The target was the Fe2OG dioxygenase domain of the PKHD-type hydroxylase Sde_2812 from Saccharophagus degradans.

Target sequence: KIFPPLFNCYQGGRSFGVHVDNAIRQVPGTPVKVRTDISMTLFLSEPDEYEGGELVIEDTYGSQSVKLAAGDMVLYPATSLHSVTPVTKGRRLASFFWLQS

Starting nanobody (VHH) binder, numbered sequentially along the chain: EVQLVESGGGLVQAGDSLRLSCTASGRLSSIFTMAWFRQAPGKEREFVSVIRIGVGSTDYADSVRGRFSISADSAKNTVYLQMNSLKPEDTAVYYCAVINLILFSRRYRPSDFNHWGQGTQVTVSS

All structures and effects on binding described here were predicted by computation, and none was measured in the laboratory.

## Variant 1: F104N

The F104N substitution in the binder's CDR3 was disfavored by the calculation relative to the starting design. F104 had formed a backbone-to-backbone hydrogen bond with target M73 and rested against target M73 and L75. With asparagine, the binder could not be placed reliably, so no new contacts could be assigned. A small polar amide is probably a poor replacement for an aromatic ring on these nonpolar strand residues. The starting sequence remained the working design.

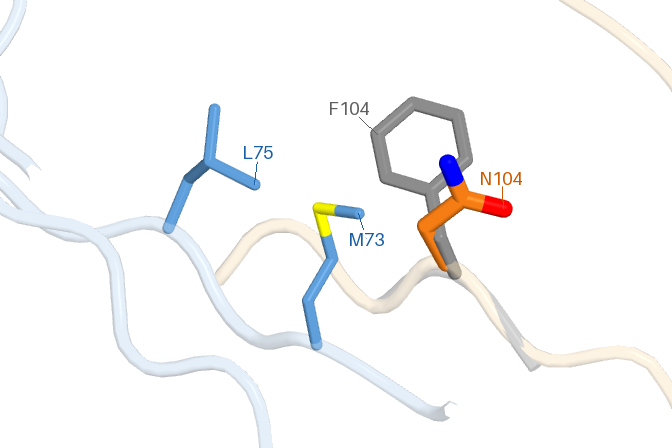
F104N beside target M73 and L75, with the old side chain in gray, the new one in orange and target residues in blue. Throughout, dashed lines are the polar contacts of just the one model drawn; the text counts only contacts that most of the models share.

## Variant 2: I99S and R109F

Together, the CDR3 substitutions I99S and R109F were predicted to destabilize the complex severely. I99 had lain against target Q64, while R109 had only grazed target P47 and A69. The variant had no dependable binding geometry. Serine removed nonpolar bulk and phenylalanine replaced a charge with a ring, but their effects could not be separated. Neither was kept.

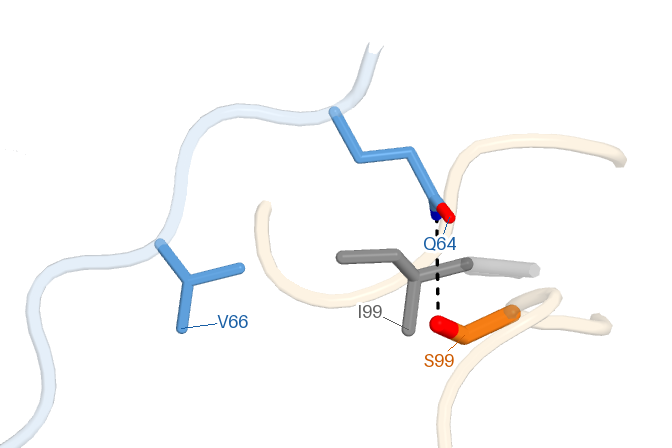
I99S, shown with target Q64 and V66.

## Variant 3: R27P

R27P, in CDR1, came out about level with the working design. The arginine had donated a hydrogen bond to the backbone of target T60. Proline instead leaned on target Y61, and binder N100 gained contact with target Q64. Either the hydrogen bond contributed little or the new contacts offset its loss. R27 was retained.

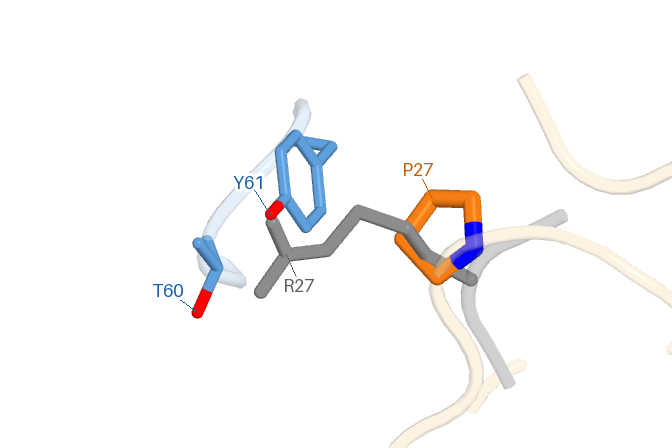
R27P near target T60 and Y61.

## Variant 4: I31V and R109K

Combining I31V in CDR1 with R109K in CDR3 left the prediction essentially unchanged. Valine preserved the isoleucine's contact with target P77, while lysine made no persistent contact at an already marginal position. Binder L103 shifted from target V74 to L68, and binder L101 lost contact with target I57 and Q64. Both substitutions conserved side-chain character, which may explain why they were tolerated. Neither was carried forward.

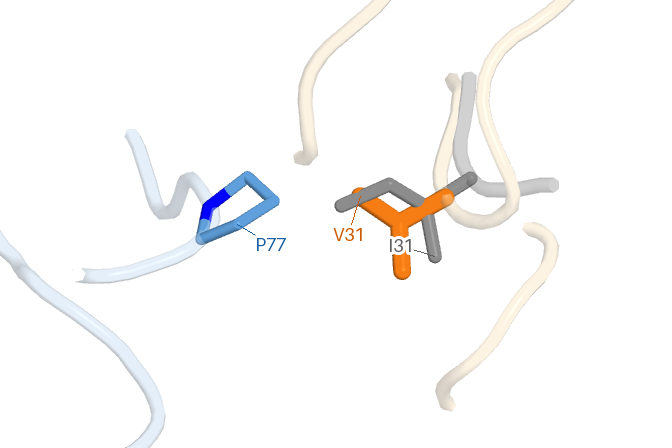
I31V next to target P77.

## Variant 5: S29A

The calculation neither favored nor disfavored S29A in CDR1. Alanine sat against target Y61 as serine had, suggesting that the hydroxyl was dispensable for this contact. The working design kept S29.

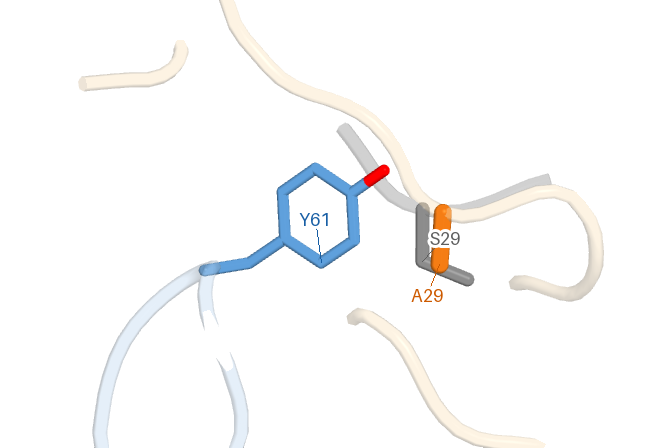
S29A alongside target Y61.

## Variant 6: L101V

L101V, in CDR3, was predicted to stabilize the complex. Leucine had reached target I57, Q64 and V74. Valine kept V74, gave up I57 and Q64, and met target Y76. Because valine branches at the beta carbon and suits extended backbones, it may have supported the neighboring binder residues that paired with the target's M73–L75 strand. A compact fit seemed to matter more than reach. This variant became the working design.

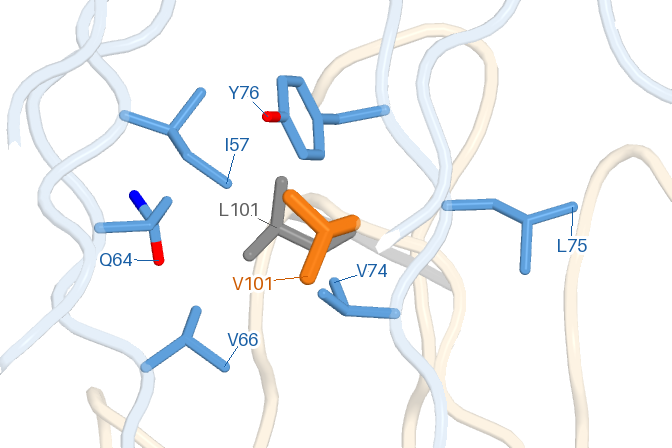
L101V among target I57, Q64, V66, V74, L75 and Y76.

## Variant 7: I102V and D112H

The CDR3 pair I102V and D112H came out ahead in the prediction. V102 preserved both the backbone hydrogen bond and the side-chain contact with target L75. H112 lay against target L68 as the aspartate had, but no longer placed a negative charge near target D72. Binder R109 lost a hydrogen bond to the backbone of target K67. Relief of charge repulsion was a plausible source of the gain, although neither substitution was tested alone. Both joined L101V in the working design.

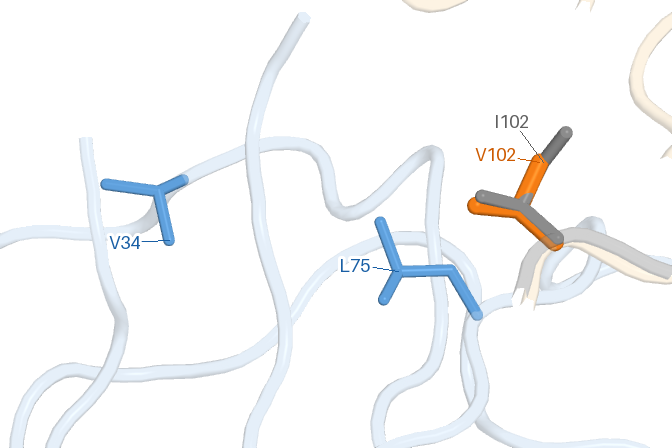
I102V, with target V34 and L75 drawn.

## Variant 8: S29D and V102E

S29D in CDR1 and V102E in CDR3 were together strongly disfavored by the calculation. S29 had only brushed target Y61 and P77 in the working design, and aspartate brought a like charge close to target D59. E102 maintained the backbone hydrogen bond and contact with target L75, but set a carboxylate beside that nonpolar side chain. Either repulsion or the cost of shielding a charge from water could have contributed. Both substitutions were discarded.

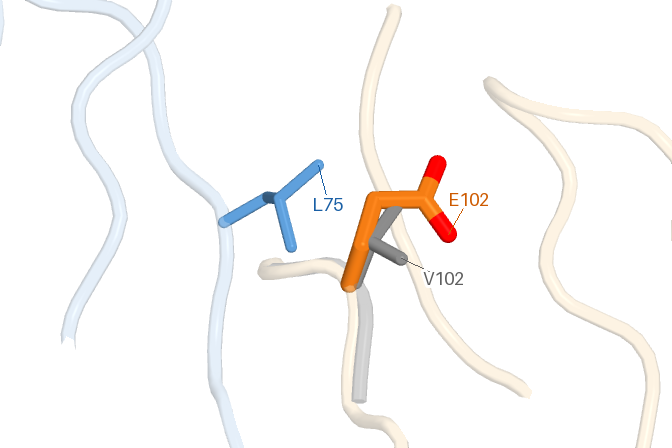
V102E beside target L75.

## Variant 9: S29G and L103Y

With S29G in CDR1 and L103Y in CDR3, the binder fell far behind in the prediction. Glycine lost the serine's faint contacts with target Y61 and P77. Tyrosine extended the leucine's contact with target V74 to include L68 and D72, and formed a hydrogen bond to D72. This broader contact did not explain the result. Glycine may have loosened CDR1, or tyrosine may have carried a cost not evident from its contacts. The working design was unchanged.

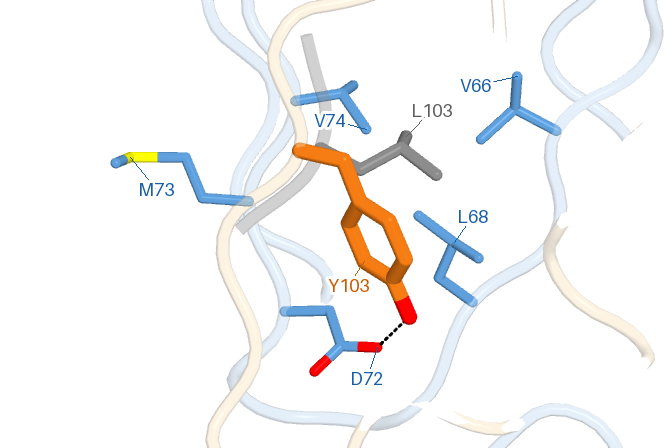
L103Y among target V66, L68, D72, M73 and V74.

## Variant 10: L28E

The prediction for L28E, in CDR1, was a less stable complex. Leucine had made only glancing contact with target Y61, and glutamate made no lasting contact. Elsewhere, binder N100 gained a hydrogen bond to target D59, and binder N114 settled against target Q64. These changes offered no clear reason for the decline, though the leucine may have helped to hold CDR1 in shape. L28 was retained.

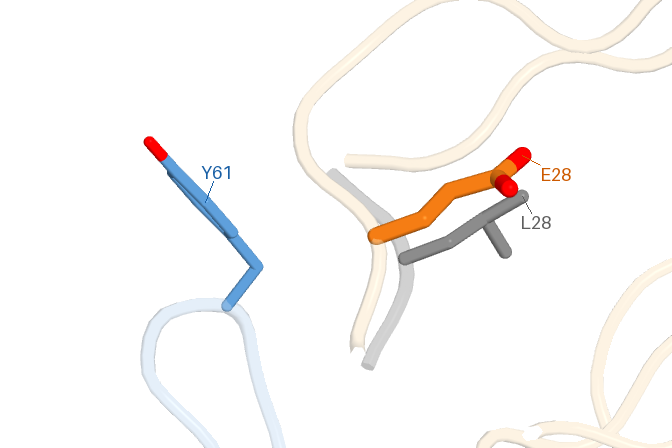
L28E near target Y61.

## Variant 11: I31T and V102L

The calculation disfavored the combination of I31T in CDR1 and V102L in CDR3. I31 had rested on target Y76 and P77, whereas the smaller, more polar threonine did not engage the target consistently. L102 kept the backbone hydrogen bond and side-chain contact with target L75. Lost nonpolar contact at position 31 was the more visible explanation, but losing beta branching at position 102 could also have mattered. Neither substitution was adopted.

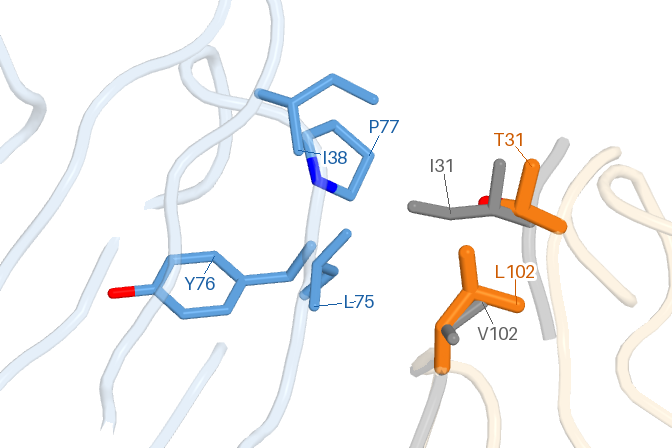
V102L and I31T, shown with target I38, L75, Y76 and P77.

## Variant 12: L103W

L103W, in CDR3, was favored by the calculation. Where leucine had contacted target V74, tryptophan spread across target L68, D72 and V74 and formed a hydrogen bond to D72. Binder N100 also gained contact with target Y61. Meanwhile, binder S105 stopped resting against target D72, and binder R106 lost its backbone hydrogen bond to that residue.

The indole, a broad nonpolar ring system with a hydrogen-bond donor, appeared well suited to a patch combining aliphatic side chains with a carboxylate. However, tyrosine had reached the same residues in variant 9, so these contacts alone did not ensure a gain. The difference could have arisen from ring shape or from the accompanying S29G. W103 entered the working design.

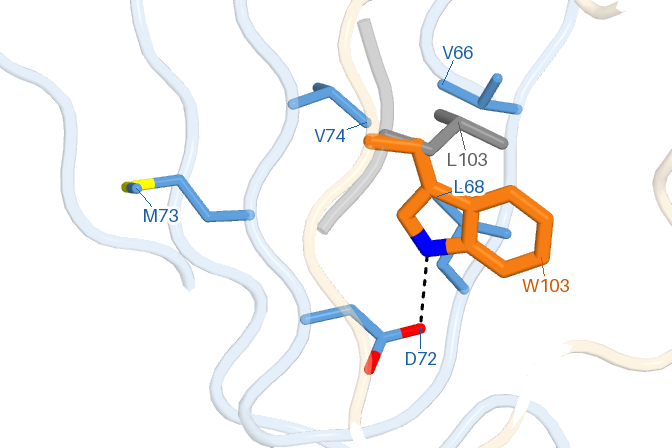
L103W among target V66, L68, D72, M73 and V74.

## Variant 13: I31M and H112D

I31M in CDR1, paired with the CDR3 reversion H112D, came out behind in the prediction. Methionine kept the isoleucine's contacts with target L75, Y76 and P77 and also reached target I38. D112 lay against target L68, as histidine had. The decline was consistent with variant 7 in suggesting that aspartate was less suitable near target D72, although a cost from the more flexible methionine could not be excluded. I31 and H112 stayed in place.

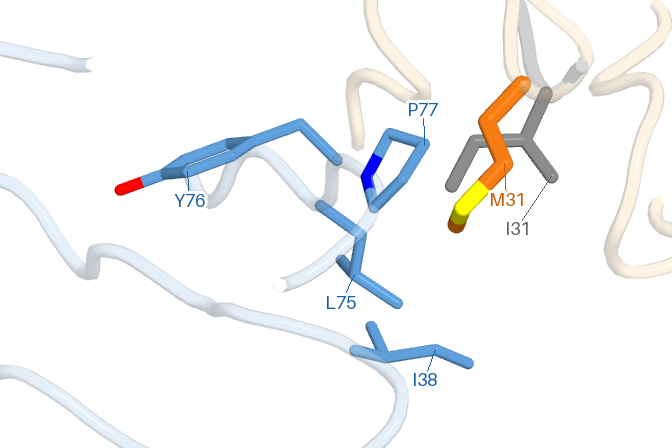
I31M beside target I38, L75, Y76 and P77.

## Variant 14: V55I

V55I, in CDR2, had no appreciable effect on predicted stability. Valine had skimmed target L75, and isoleucine made similarly slight contact with target I38 and L75. The position was probably too peripheral for an added methyl group to matter, and V55 was kept.

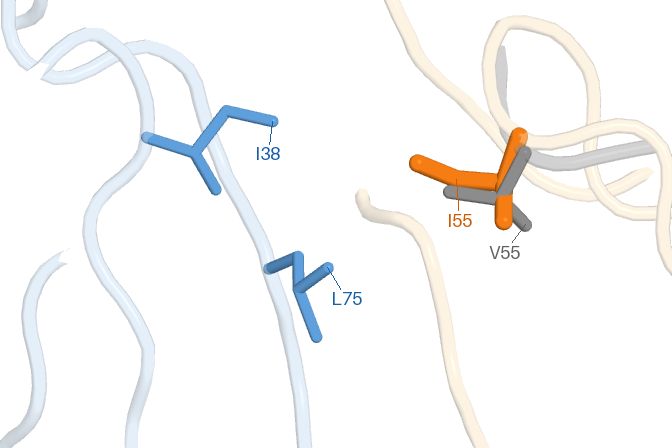
V55I near target I38 and L75.

## Variant 15: S29W and S105N

A large predicted destabilization followed S29W in CDR1 and S105N in CDR3. S29 had sat against target Y61, and S105 had formed a hydrogen bond to target D72. The variant's position on the target was too uncertain to assign contacts. Tryptophan may have crowded the target loop around Y61, or asparagine may have disturbed the geometry at D72. Both serines were retained.

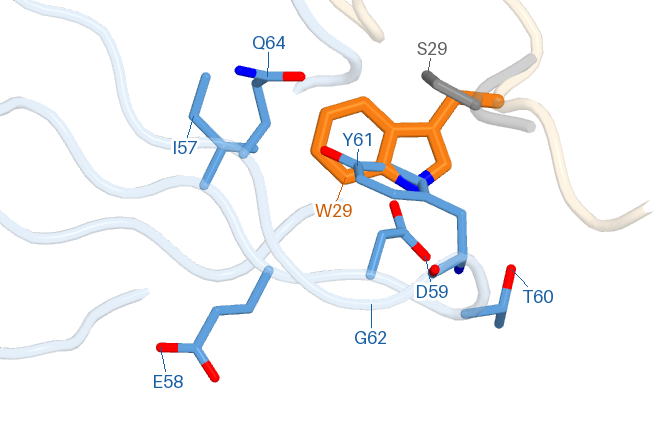
S29W, with the variant overlaid on the earlier design's pose, beside target I57, E58, D59, T60, Y61, G62 and Q64.

## Variant 16: V55I and N114D

V55I in CDR2 together with N114D in CDR3 was on a par with the working design in the prediction. I55, like valine, remained at the fringe of target L75. D114 preserved the asparagine's hydrogen bond to target Q64, whose amide can donate to either side chain. Since V55I alone had been neutral, N114D probably had little effect as well. Neither was carried forward.

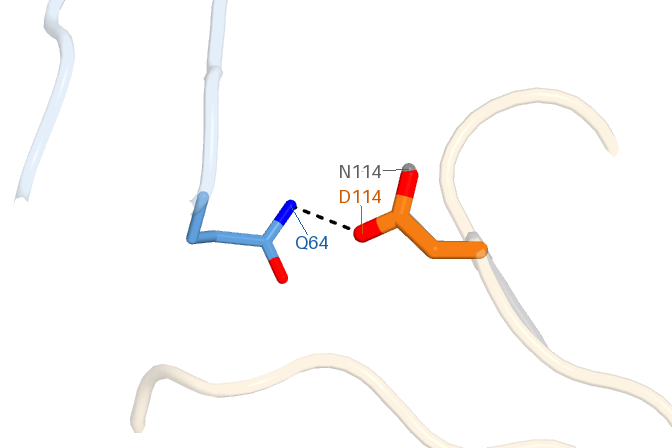
N114D next to target Q64.

## Final design

The best design overall was variant 12, which carried L101V, I102V, L103W and D112H, all in CDR3. It came out far ahead of the starting design in the prediction, and its interface was modelled with confidence.

Final sequence: EVQLVESGGGLVQAGDSLRLSCTASGRLSSIFTMAWFRQAPGKEREFVSVIRIGVGSTDYADSVRGRFSISADSAKNTVYLQMNSLKPEDTAVYYCAVINVVWFSRRYRPSHFNHWGQGTQVTVSS

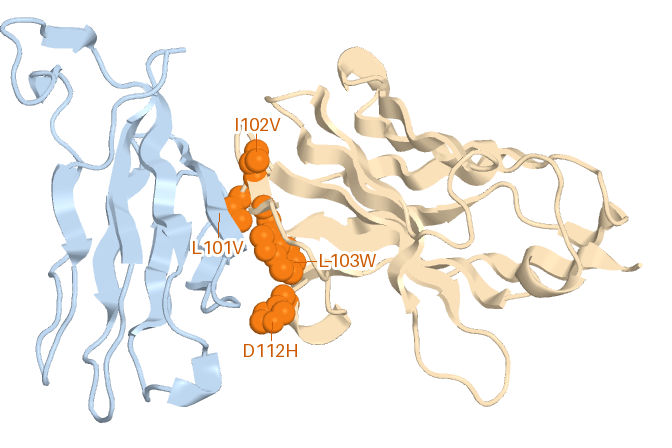
The whole final complex, with the target in pale blue, the binder in pale orange and side chains that differ from the start as orange spheres.

## What the predictions favored

The interface centered on binder residues 101–104, which ran along the target strand from D72 to L75, with backbone hydrogen bonds from V102 to target L75 and from F104 to target M73. Single substitutions supported a compact valine at 101, tryptophan at 103 across target L68, D72 and V74, and phenylalanine over asparagine at 104. Paired substitutions gave weaker evidence for a beta-branched nonpolar residue at 102 and for histidine over aspartate at 112.

Around this core, binder I99, N100 and N114 engaged target Q64, and binder S105 formed a hydrogen bond to target D72. In CDR1, the predictions were compatible with serine or alanine at 29, against target Y61, and isoleucine or valine at 31, against target P77. Positions 27, 55 and 114 tolerated the replacements tried.

The predictions argued against a polar residue at 104 and glutamate in place of L28. Less certainly, because these changes came in pairs, they argued against acidic binder residues near target D59, D72 or L75, small polar residues at 31 or 99, and glycine or a bulky ring at 29.